A binder for this site on the RPW8 domain-containing protein from Trapa has to cover exposed hydrophobic side chains while accommodating the lysines and backbone polar groups around them. Two stretches of helix and loop present isoleucines, a methionine and aromatic rings, so nonpolar packing and polar pairing must be satisfied side by side.

The target sequence is: MVGDGSILVLVKKSASCSTANFNSFDGDLVGFEDQFLVMAELVTGSVLGTLTSQLLLEVRNGVKTCIMFGSHLKCLESTLEYINPIVENMDASNYKEEILPLHKLMEDGTALVTKARGISIINIFQWKNYSAKMKKLESDILKFLNLYVIAVARDIRNLQDRVKDMQSQITNMYSAIEDMKLKIDDMHLAIIKLPI

The starting design, an 89-residue minibinder, is: MSNLEIYKEILKNEEFFKLLIKLLEAAEEIEKSGEVDEDTFETSDEFMDELEDLFDELFDDDDFDFDDDDFDEEEQEKALMEMIEKFNQ

Here is the predicted structure of the unmutated complex.
Amino acid sequence: MVGDGSILVLVKKSASCSTANFNSFDGDLVGFEDQFLVMAELVTGSVLGTLTSQLLLEVRNGVKTCIMFGSHLKCLESTLEYINPIVENMDASNYKEEILPLHKLMEDGTALVTKARGISIINIFQWKNYSAKMKKLESDILKFLNLYVIAVARDIRNLQDRVKDMQSQITNMYSAIEDMKLKIDDMHLAIIKLPI
Amino acid sequence: MSNLEIYKEILKNEEFFKLLIKLLEAAEEIEKSGEVDEDTFETSDEFMDELEDLFDELFDDDDFDFDDDDFDEEEQEKALMEMIEKFNQ
């Protein structure tokens, strides 16, 4: 059955069930120089990759050490591993509006997973609440990734259509030039045949 | 129905209560080892499945979009300890 004093100790210990210290973060006001580095990376388009890798690291640590959310964290880990190379190749300079929601999702997701890892086992209402938030996080990441892909695909199609139009214009110009050459050749031939 | 009343009602489910106690005991072992073992993952998956079933009987999906301060952990601990005392006569 259960012991009386030892269960109280277990309940108190489970309040910090994640092995990660809450203050290990890092959130860390390390900071102010890091604000300048974030701005520089935003310009280069690498910041989303860094944020995605931070979320993936937090999720991997949770898979190893967090008693609860095992299935949710494993699913999120798989999704982040799948999308990470896609995120690393995104064109941040041309698609800022499509990428900003992903940027925010990765930041908010890291905070969400960190908080979830610290939830006491006895707080079943927070477990249910955070389970829903983790499912929503994964769904939202995939949603905004798809929106980015659609925007890029549309732009590629538009460029392809413009290239086709230019090719048609060039073909028409060559036809017109060839018609002019034939006309000039006919005139030249007619001149050569004049009687002396 | 208050959150404490719901918590107490859920603790009456014997299967769920046993899973919760198993996870609390496993947490002490994991604090020492630093890693969650496979048996504990199976227990936690079973716990989350049972919890989800119990909440589906009691709530709509959107009931838990509130802030972290919606639940009083001390009252939850007290209710759990009262249930444990009832079983340890």
């Amino acid at each position: 059955m259960v012991g009386d004093g030892s269960i109280l100790v277990l309940v108190k210990k489970s309040a910090s069930c994640s092995t990660a210290n809450f203050n290990s973060f890092d959130g860390d006001l390390v900071g102010f120089e890091d604000q300048f580095l974030v701005m520089a990376e935003l310009v280069t388009g690498s910041v989303l990759g860094t944020l995605t890798s931070q979320l993936l690291l937090e999720v991997r640590n949770g898979v190893k050490t967090c008693i609860m959310f095992g299935s949710h964290l494993k699913c999120l880990e798989s999704t982040l591993e799948y999308i990470n190379p896609i995120v690393e190749n995104m064109d941040a300079s041309n698609y800022k509006e499509e990428i900003l929601p992903l940027h925010k999702l990765m930041e908010d997701g890291t905070a969400l997973v960190t908080k979830a890892r610290g939830i006491s086992i006895i707080n079943i209402f927070q477990w249910k609440n955070y389970s829903a938030k983790m499912k929503k996080l994964e769904s939202d990441i995939l949603k905004f990734l798809n929106l980015y892909v659609i925007a890029v695909a549309r732009d590629i199609r538009n460029l392809q259509d413009r290239v086709k139009d230019m090719q048609s214009q060039i073909t028409n110009m060559y036809s017109a030039i060839e018609d002019m050459k034939l006309k000039i050749d006919d005139m030249h031939l007619a001149i050569i045949k004049l009687p002396i | 129905m208050s959150n404490l009343e719901i918590y107490k009602e859920i603790l009456k489910n014997e299967e769920f209560f046993k899973l919760l106690i198993k996870l609390l005991e496993a947490a002490e072992e994991i604090e020492k080892s630093g890693e969650v073992d496979e048996d504990t993952f199976e227990t936690s998956d079973e716990f989350m499945d049972e919890l989800e079933d119990l909440f589906d009987e009691l709530f709509d999906d959107d009931d838990f979009d509130f802030d972290d301060d919606d639940f009083d952990e001390e009252e939850q601990e007290k209710a759990l300890m009262e249930m444990i005392e009832k079983f340890n006569q």

Binder helices 2 and 3 and the loop between them meet the stretch around target I67 and M68. Helix 1, helix 4, parts of the middle helices and a long acidic loop surround target I122, I124 and F125. All structures and binding outcomes here come from computation, and none has been measured. Edits always refer to binder residues.

Following I30Y+F71I, the complex with the target is predicted to be about as stable as before. In helix 2, binder I30 rests against target I67, whereas the larger tyrosine lies against target T65. In the acidic loop, binder I71 keeps the contact that F71 makes with target F125 and adds target N123 and Q126. Packing on target I122 and C66 thins elsewhere, so gains and losses may cancel. The starting design stays in place.

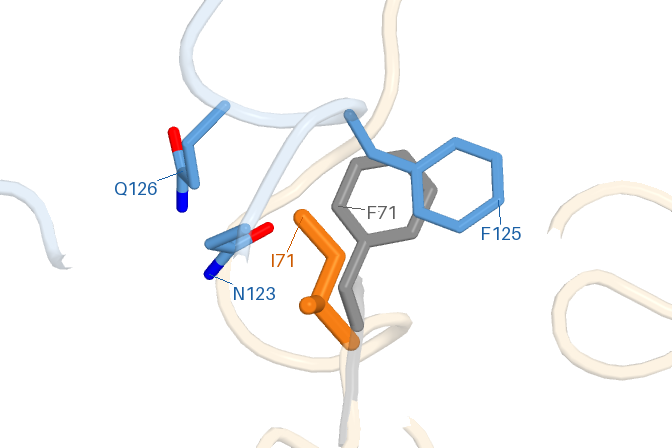
F71I is shown with the old side chain in gray, the new one in orange, and target N123, F125 and Q126 in blue. Dashes in these pictures mark polar contacts in a single prediction; the text follows the consensus of the predictions, so the two can differ.

The T40I+E52D+F71D+L80Y substitutions are roughly neutral for predicted affinity. Binder I40 covers target I67 as the threonine does, and shortening E52 to aspartate moves its salt bridge from target K135 to K128. Binder D71 lets go of target F125, and Y80 only grazes target I122, which the leucine packs against. Individual effects could be hidden in this mixture, and none of the edits is kept.

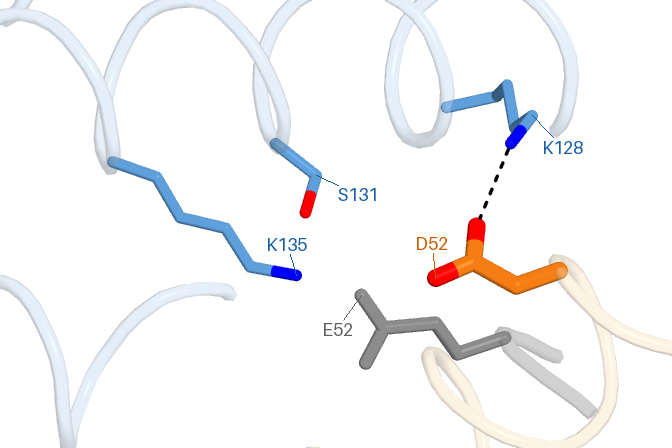
E52D is shown with target K128, S131 and K135.

For binding to the target, E25D+F59Y+F71K+F87I is computed to be inconsequential. Binder positions 25, 59 and 87 have no lasting contact with the target before or after. Lysine at 71 gives up the packing on target F125, which again suggests that this loop phenylalanine is dispensable. The starting design remains the best design so far.

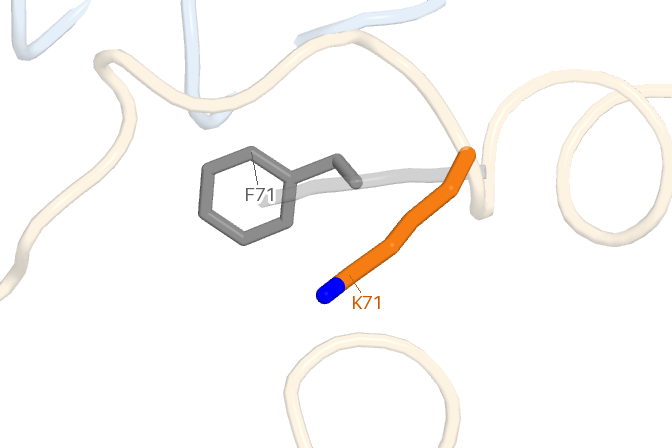
F71K is shown with the old binder laid onto the new pose and no target residue near enough to draw.

Consider Y7F+D45N, which is predicted to improve binding. In helix 1, binder F7 lacks the hydroxyl that hydrogen-bonds to the backbone of target I122, but its ring still lies on target I124 and F125. In helix 3, binder N45 only brushes target S71, to which the aspartate makes a hydrogen bond. Meanwhile binder F41 gains packing on target S71, and binder Q76 takes over the bond to the target I122 backbone. A hydroxyl or carboxylate is costly to strip of water, and the original bonds may not repay that cost, although neither edit is tested alone. Both are carried forward.

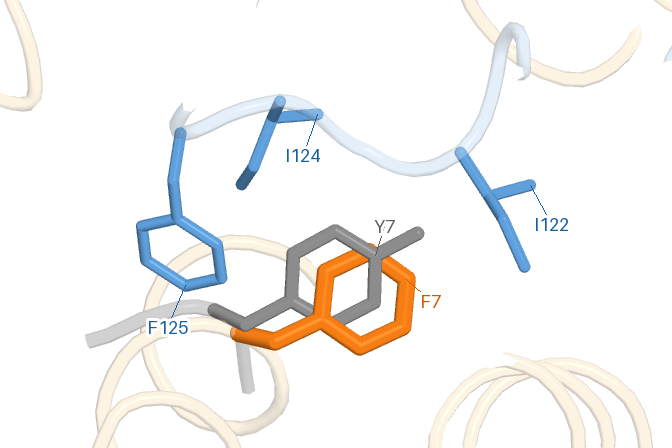
Y7F is shown with target I122, I124 and F125.

The G34E+N45V variant is compared with the best design so far, and its predicted binding is far worse. Binder G34, in the loop after helix 2, lightly touches target K64 and T65, while the glutamate has no stable partner. Binder V45 turns to target I67 and G70, and the whole binder adopts a different pose. Glycine permits turns that other residues resist, and valine is a poor helix former, so either edit could disturb this region. Neither is kept.

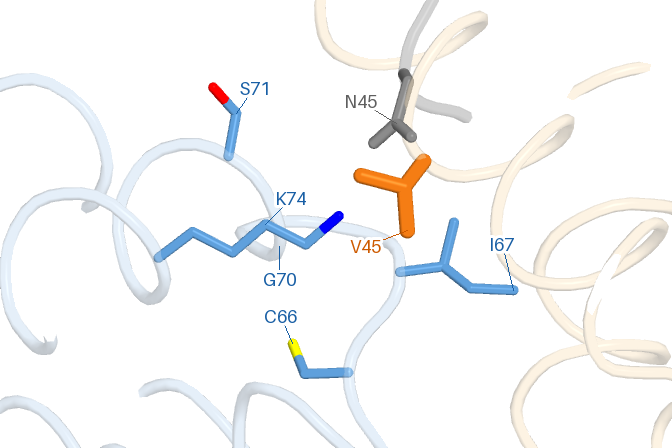
N45V is shown with target C66, I67, G70, S71 and K74, with the old binder laid onto the new pose.

Swap in D68T+F71T and the binder is expected to bind much like the best design so far. Binder D68 lies against target Q126; threonine keeps that contact, hydrogen-bonds to the same residue and reaches target F125. Binder F71, which now sits on target S120, I122 and N123, becomes a threonine that merely skims target N123 and F125. The new hydrogen bond brings no evident net benefit, perhaps because packing is lost alongside it, and the edits are dropped.

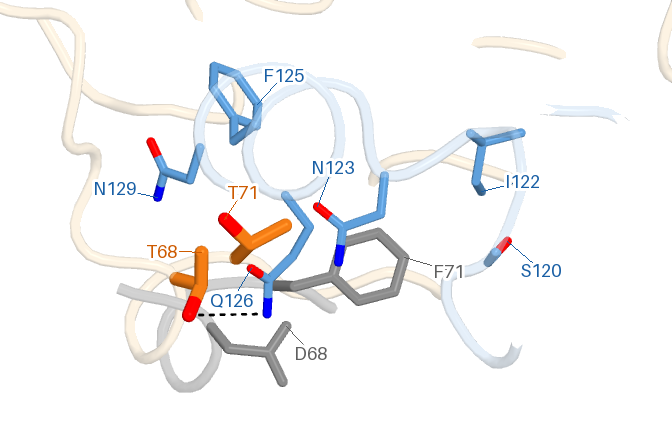
D68T+F71T is shown with target S120, I122, N123, F125, Q126 and N129.

Following S44D+L80E, the modelled complex is far less stable. Beforehand, binder S44 in helix 3 fits against target I67 and hydrogen-bonds to its backbone, while binder L80 lies at the fringe of target I122. The variant cannot be placed reliably on the target, so its contacts are unknown. Both edits put a negative charge beside an isoleucine. The closely fitted serine seems the more sensitive position, but that is an inference, and both edits are discarded.

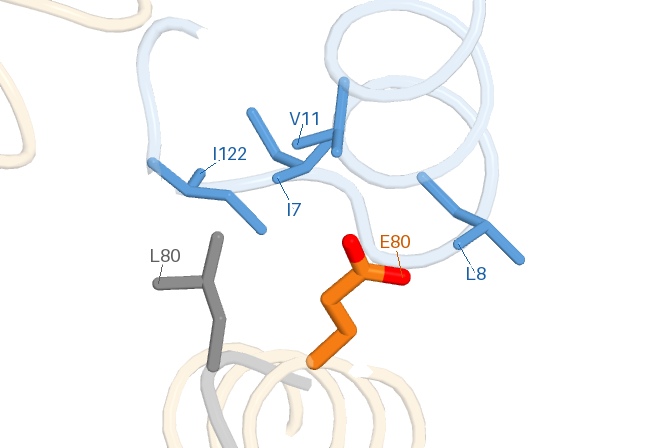
L80E is shown with target I7, L8, V11 and I122, with the variant laid onto the earlier design's pose.

The I6K+E52R substitutions reduce predicted affinity for the target. Binder K6 still touches target F125, but brings a charge to a ring that isoleucine covers with plain hydrocarbon. Binder E52 has no persistent contact in the best design so far, whereas arginine reaches the backbone of target M68 with a hydrogen bond. Elsewhere, binder V36 and T40 come off target I67. That loss, or added positive charge near the target's lysines, may outweigh the new bond. The variant is set aside.

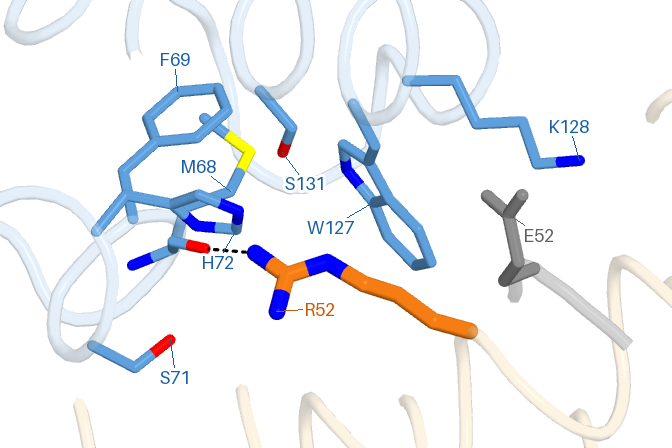
E52R is shown with target M68, F69, S71, H72, W127, K128 and S131.

For binding to the target, F47Y+F71E+E85A+F87Y is predicted to be harmful. Binder F47 in helix 3 nestles against target M68 and W127, and the tyrosine holds neither. Binder E71 loses the phenylalanine's contacts with target S120, I122 and N123, while positions 85 and 87 stay out of the interface. Because earlier variants tolerate charge at 71, suspicion falls on F47Y, whose hydroxyl may suit a nonpolar patch poorly. None of these edits is retained.

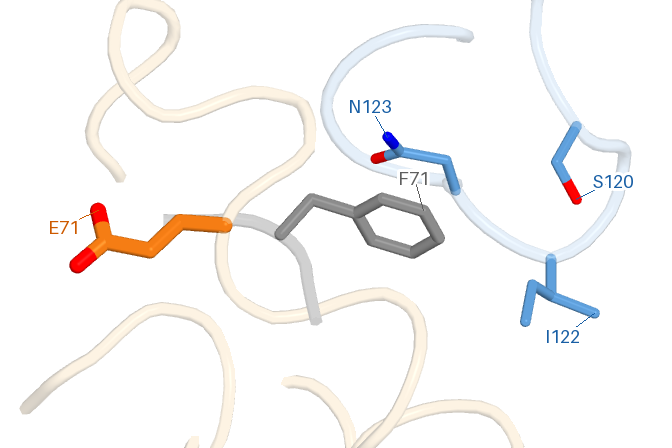
F71E is shown with target S120, I122 and N123.

Consider N3F+L23I+M81W+N88I, which greatly worsens computed binding. Binder position 3 touches target F125 as either residue, and I23 keeps the leucine's contact with target I67 while adding target I121. Binder positions 81 and 88 in helix 4 engage the target in neither design. Binder L24, E35 and V36 lose packing on target I122, K64 and C66, respectively, but the contacts do not readily explain so large a drop. The best design so far is unchanged.

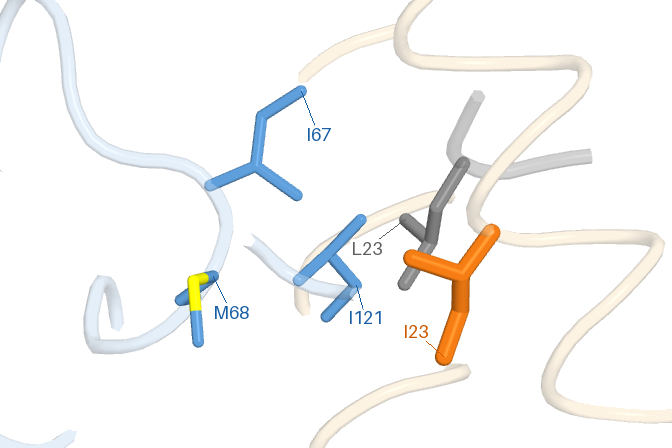
L23I is shown with target I67, M68 and I121.

Set against the best design so far, the E9M+M48F+D69E+E73I variant is predicted to bind better. Binder M48 touches target W127, and phenylalanine spans both target M68 and W127. In helix 4, binder E73 hardly reaches target S120 and I122, whereas isoleucine settles onto target I122. Positions 9 and 69 make no sustained contact either way. Fuller coverage of hydrophobic surface by binder F48 and I73 is a plausible cause, though the credit cannot be divided. All four edits are carried forward.

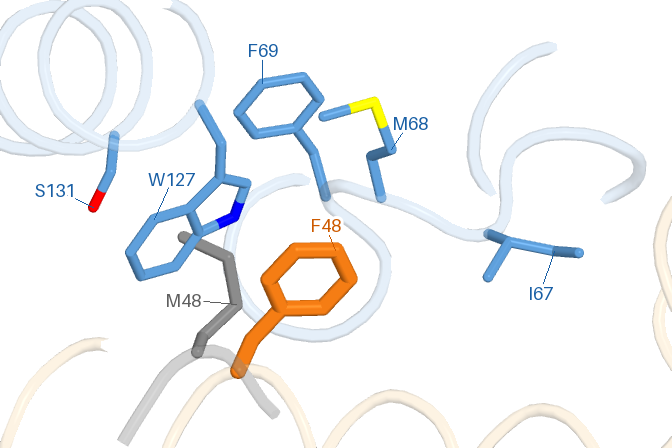
M48F is shown with target I67, M68, F69, W127 and S131.

Swap in V36D+F66N and the design ends up a much weaker predicted binder. Binder V36 packs against target K64 and T65 and pairs backbone to backbone with target K64; the aspartate loses all of this despite the lysine's opposite charge. Binder F66 lies on target F125 and makes a backbone hydrogen bond to target N129, which the asparagine only grazes. The pose shifts, plausibly because loop anchors on both target stretches are disturbed at once. The edits are rejected.

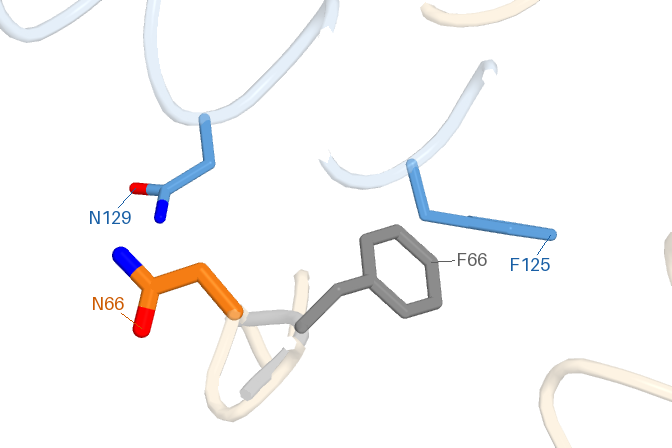
F66N is shown with target F125 and N129.

Following D65E+F66W, the computed stability of the complex is about the same. Binder D65 scarcely meets target N129, while the longer glutamate lies against it and forms a salt bridge with target K133. Binder W66 preserves the phenylalanine's contacts and adds target K128. Surface salt bridges often yield little because water competes for both charges, which may apply here. Neither edit is adopted.

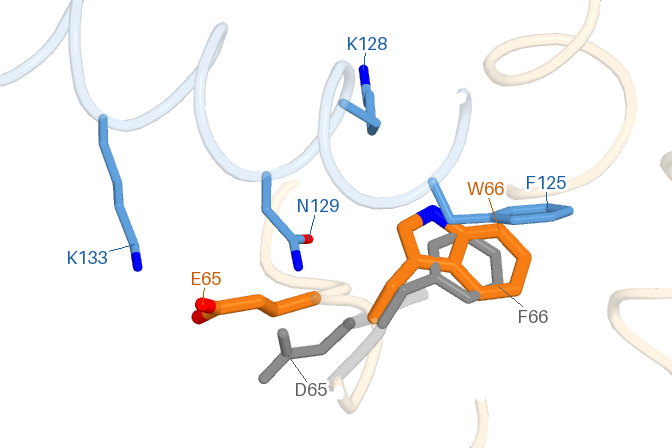
D65E+F66W is shown with target F125, K128, N129 and K133, with the old binder laid onto the new pose.

The E52D+F71D substitutions enhance predicted affinity for the target. Binder E52 at this stage touches target W127 and pairs with target K128 and K135; the aspartate keeps the tryptophan contact and pairs with target K128 alone. Binder D71 releases target N123 and F125, and binder I73 gains packing on target N123. The same edits make no net difference when combined with T40I+L80Y in the starting design, so either those companions mask a benefit or the benefit depends on edits adopted since. The contacts alone do not settle why the pair helps. Both edits are carried forward.

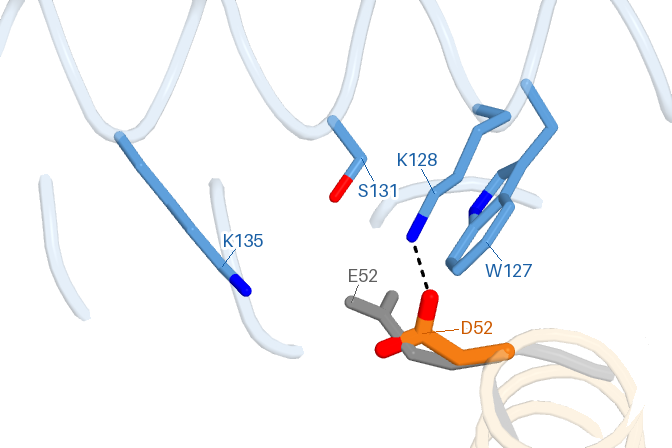
E52D is shown with target W127, K128, S131 and K135.

For binding to the target, F64V+F66W is modelled as harmful. Binder F64 lies along target K128, while the smaller valine just brushes target F125. Binder W66 still covers target F125 and K128 but loses the packing and backbone hydrogen bond to target N129, which now bonds to binder D67. Since tryptophan is tolerated alongside D65E, the likelier cause is F64V or the combination in this loop. Neither edit is kept.

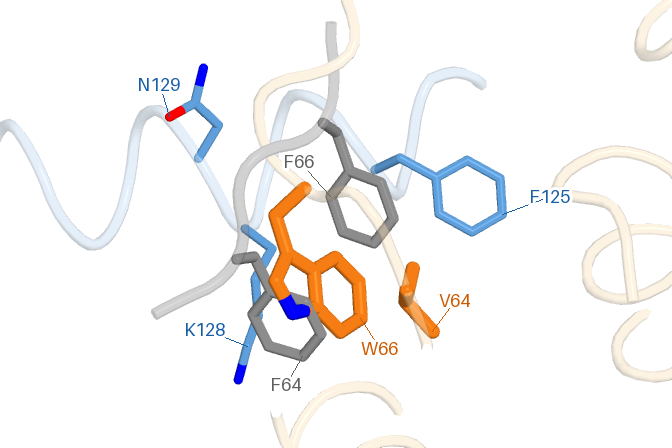
F64V+F66W is shown with target F125, K128 and N129.

The best design overall carries Y7F+E9M+D45N+M48F+E52D+D69E+F71D+E73I. It is predicted to bind far better than the starting design, and its interface is modelled with confidence.

Its sequence is: MSNLEIFKMILKNEEFFKLLIKLLEAAEEIEKSGEVDEDTFETSNEFFDELDDLFDELFDDDDFDFDDEDDDIEEQEKALMEMIEKFNQ

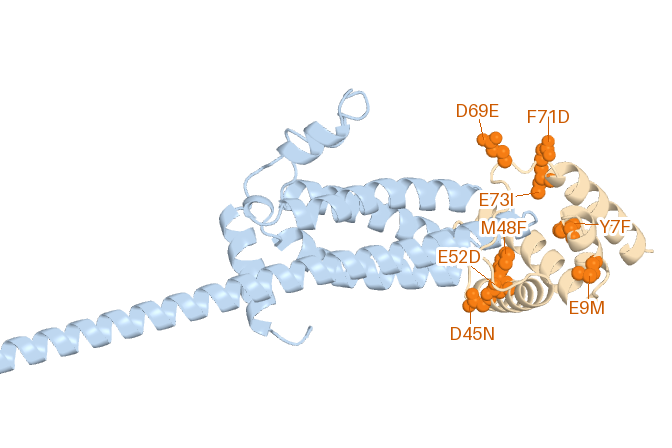
The whole final complex is shown with the target in pale blue, the binder in pale orange and the side chains that differ from the start as orange spheres.

The predictions favor nonpolar coverage of both target stretches. Binder I6, F7, F47, L51 and F55 gather around target I124 and F125, binder F48 spans target M68 and W127, and binder I73 covers target I122. Around target K64 to I67, they favor keeping binder G34, the backbone-paired V36 and the small hydrogen-bonding S44, with asparagine at 45. Target K128 is met by the acidic binder residues D52 and D56 and by aromatic rings at binder 64 and 66, while binder 71 needs no target contact at all.

Because the edits come in groups, these preferences are inferences. The predictions argue against charge at binder 6, 34, 36, 44 or 80, arginine at 52, a hydroxyl on the ring at 47, valine at 45 and smaller side chains at 64 or 66. They give no reliable reward for extra peripheral polar bonds or for hydrophobic bulk away from the interface, and favor nonpolar side chains placed directly against the target's own.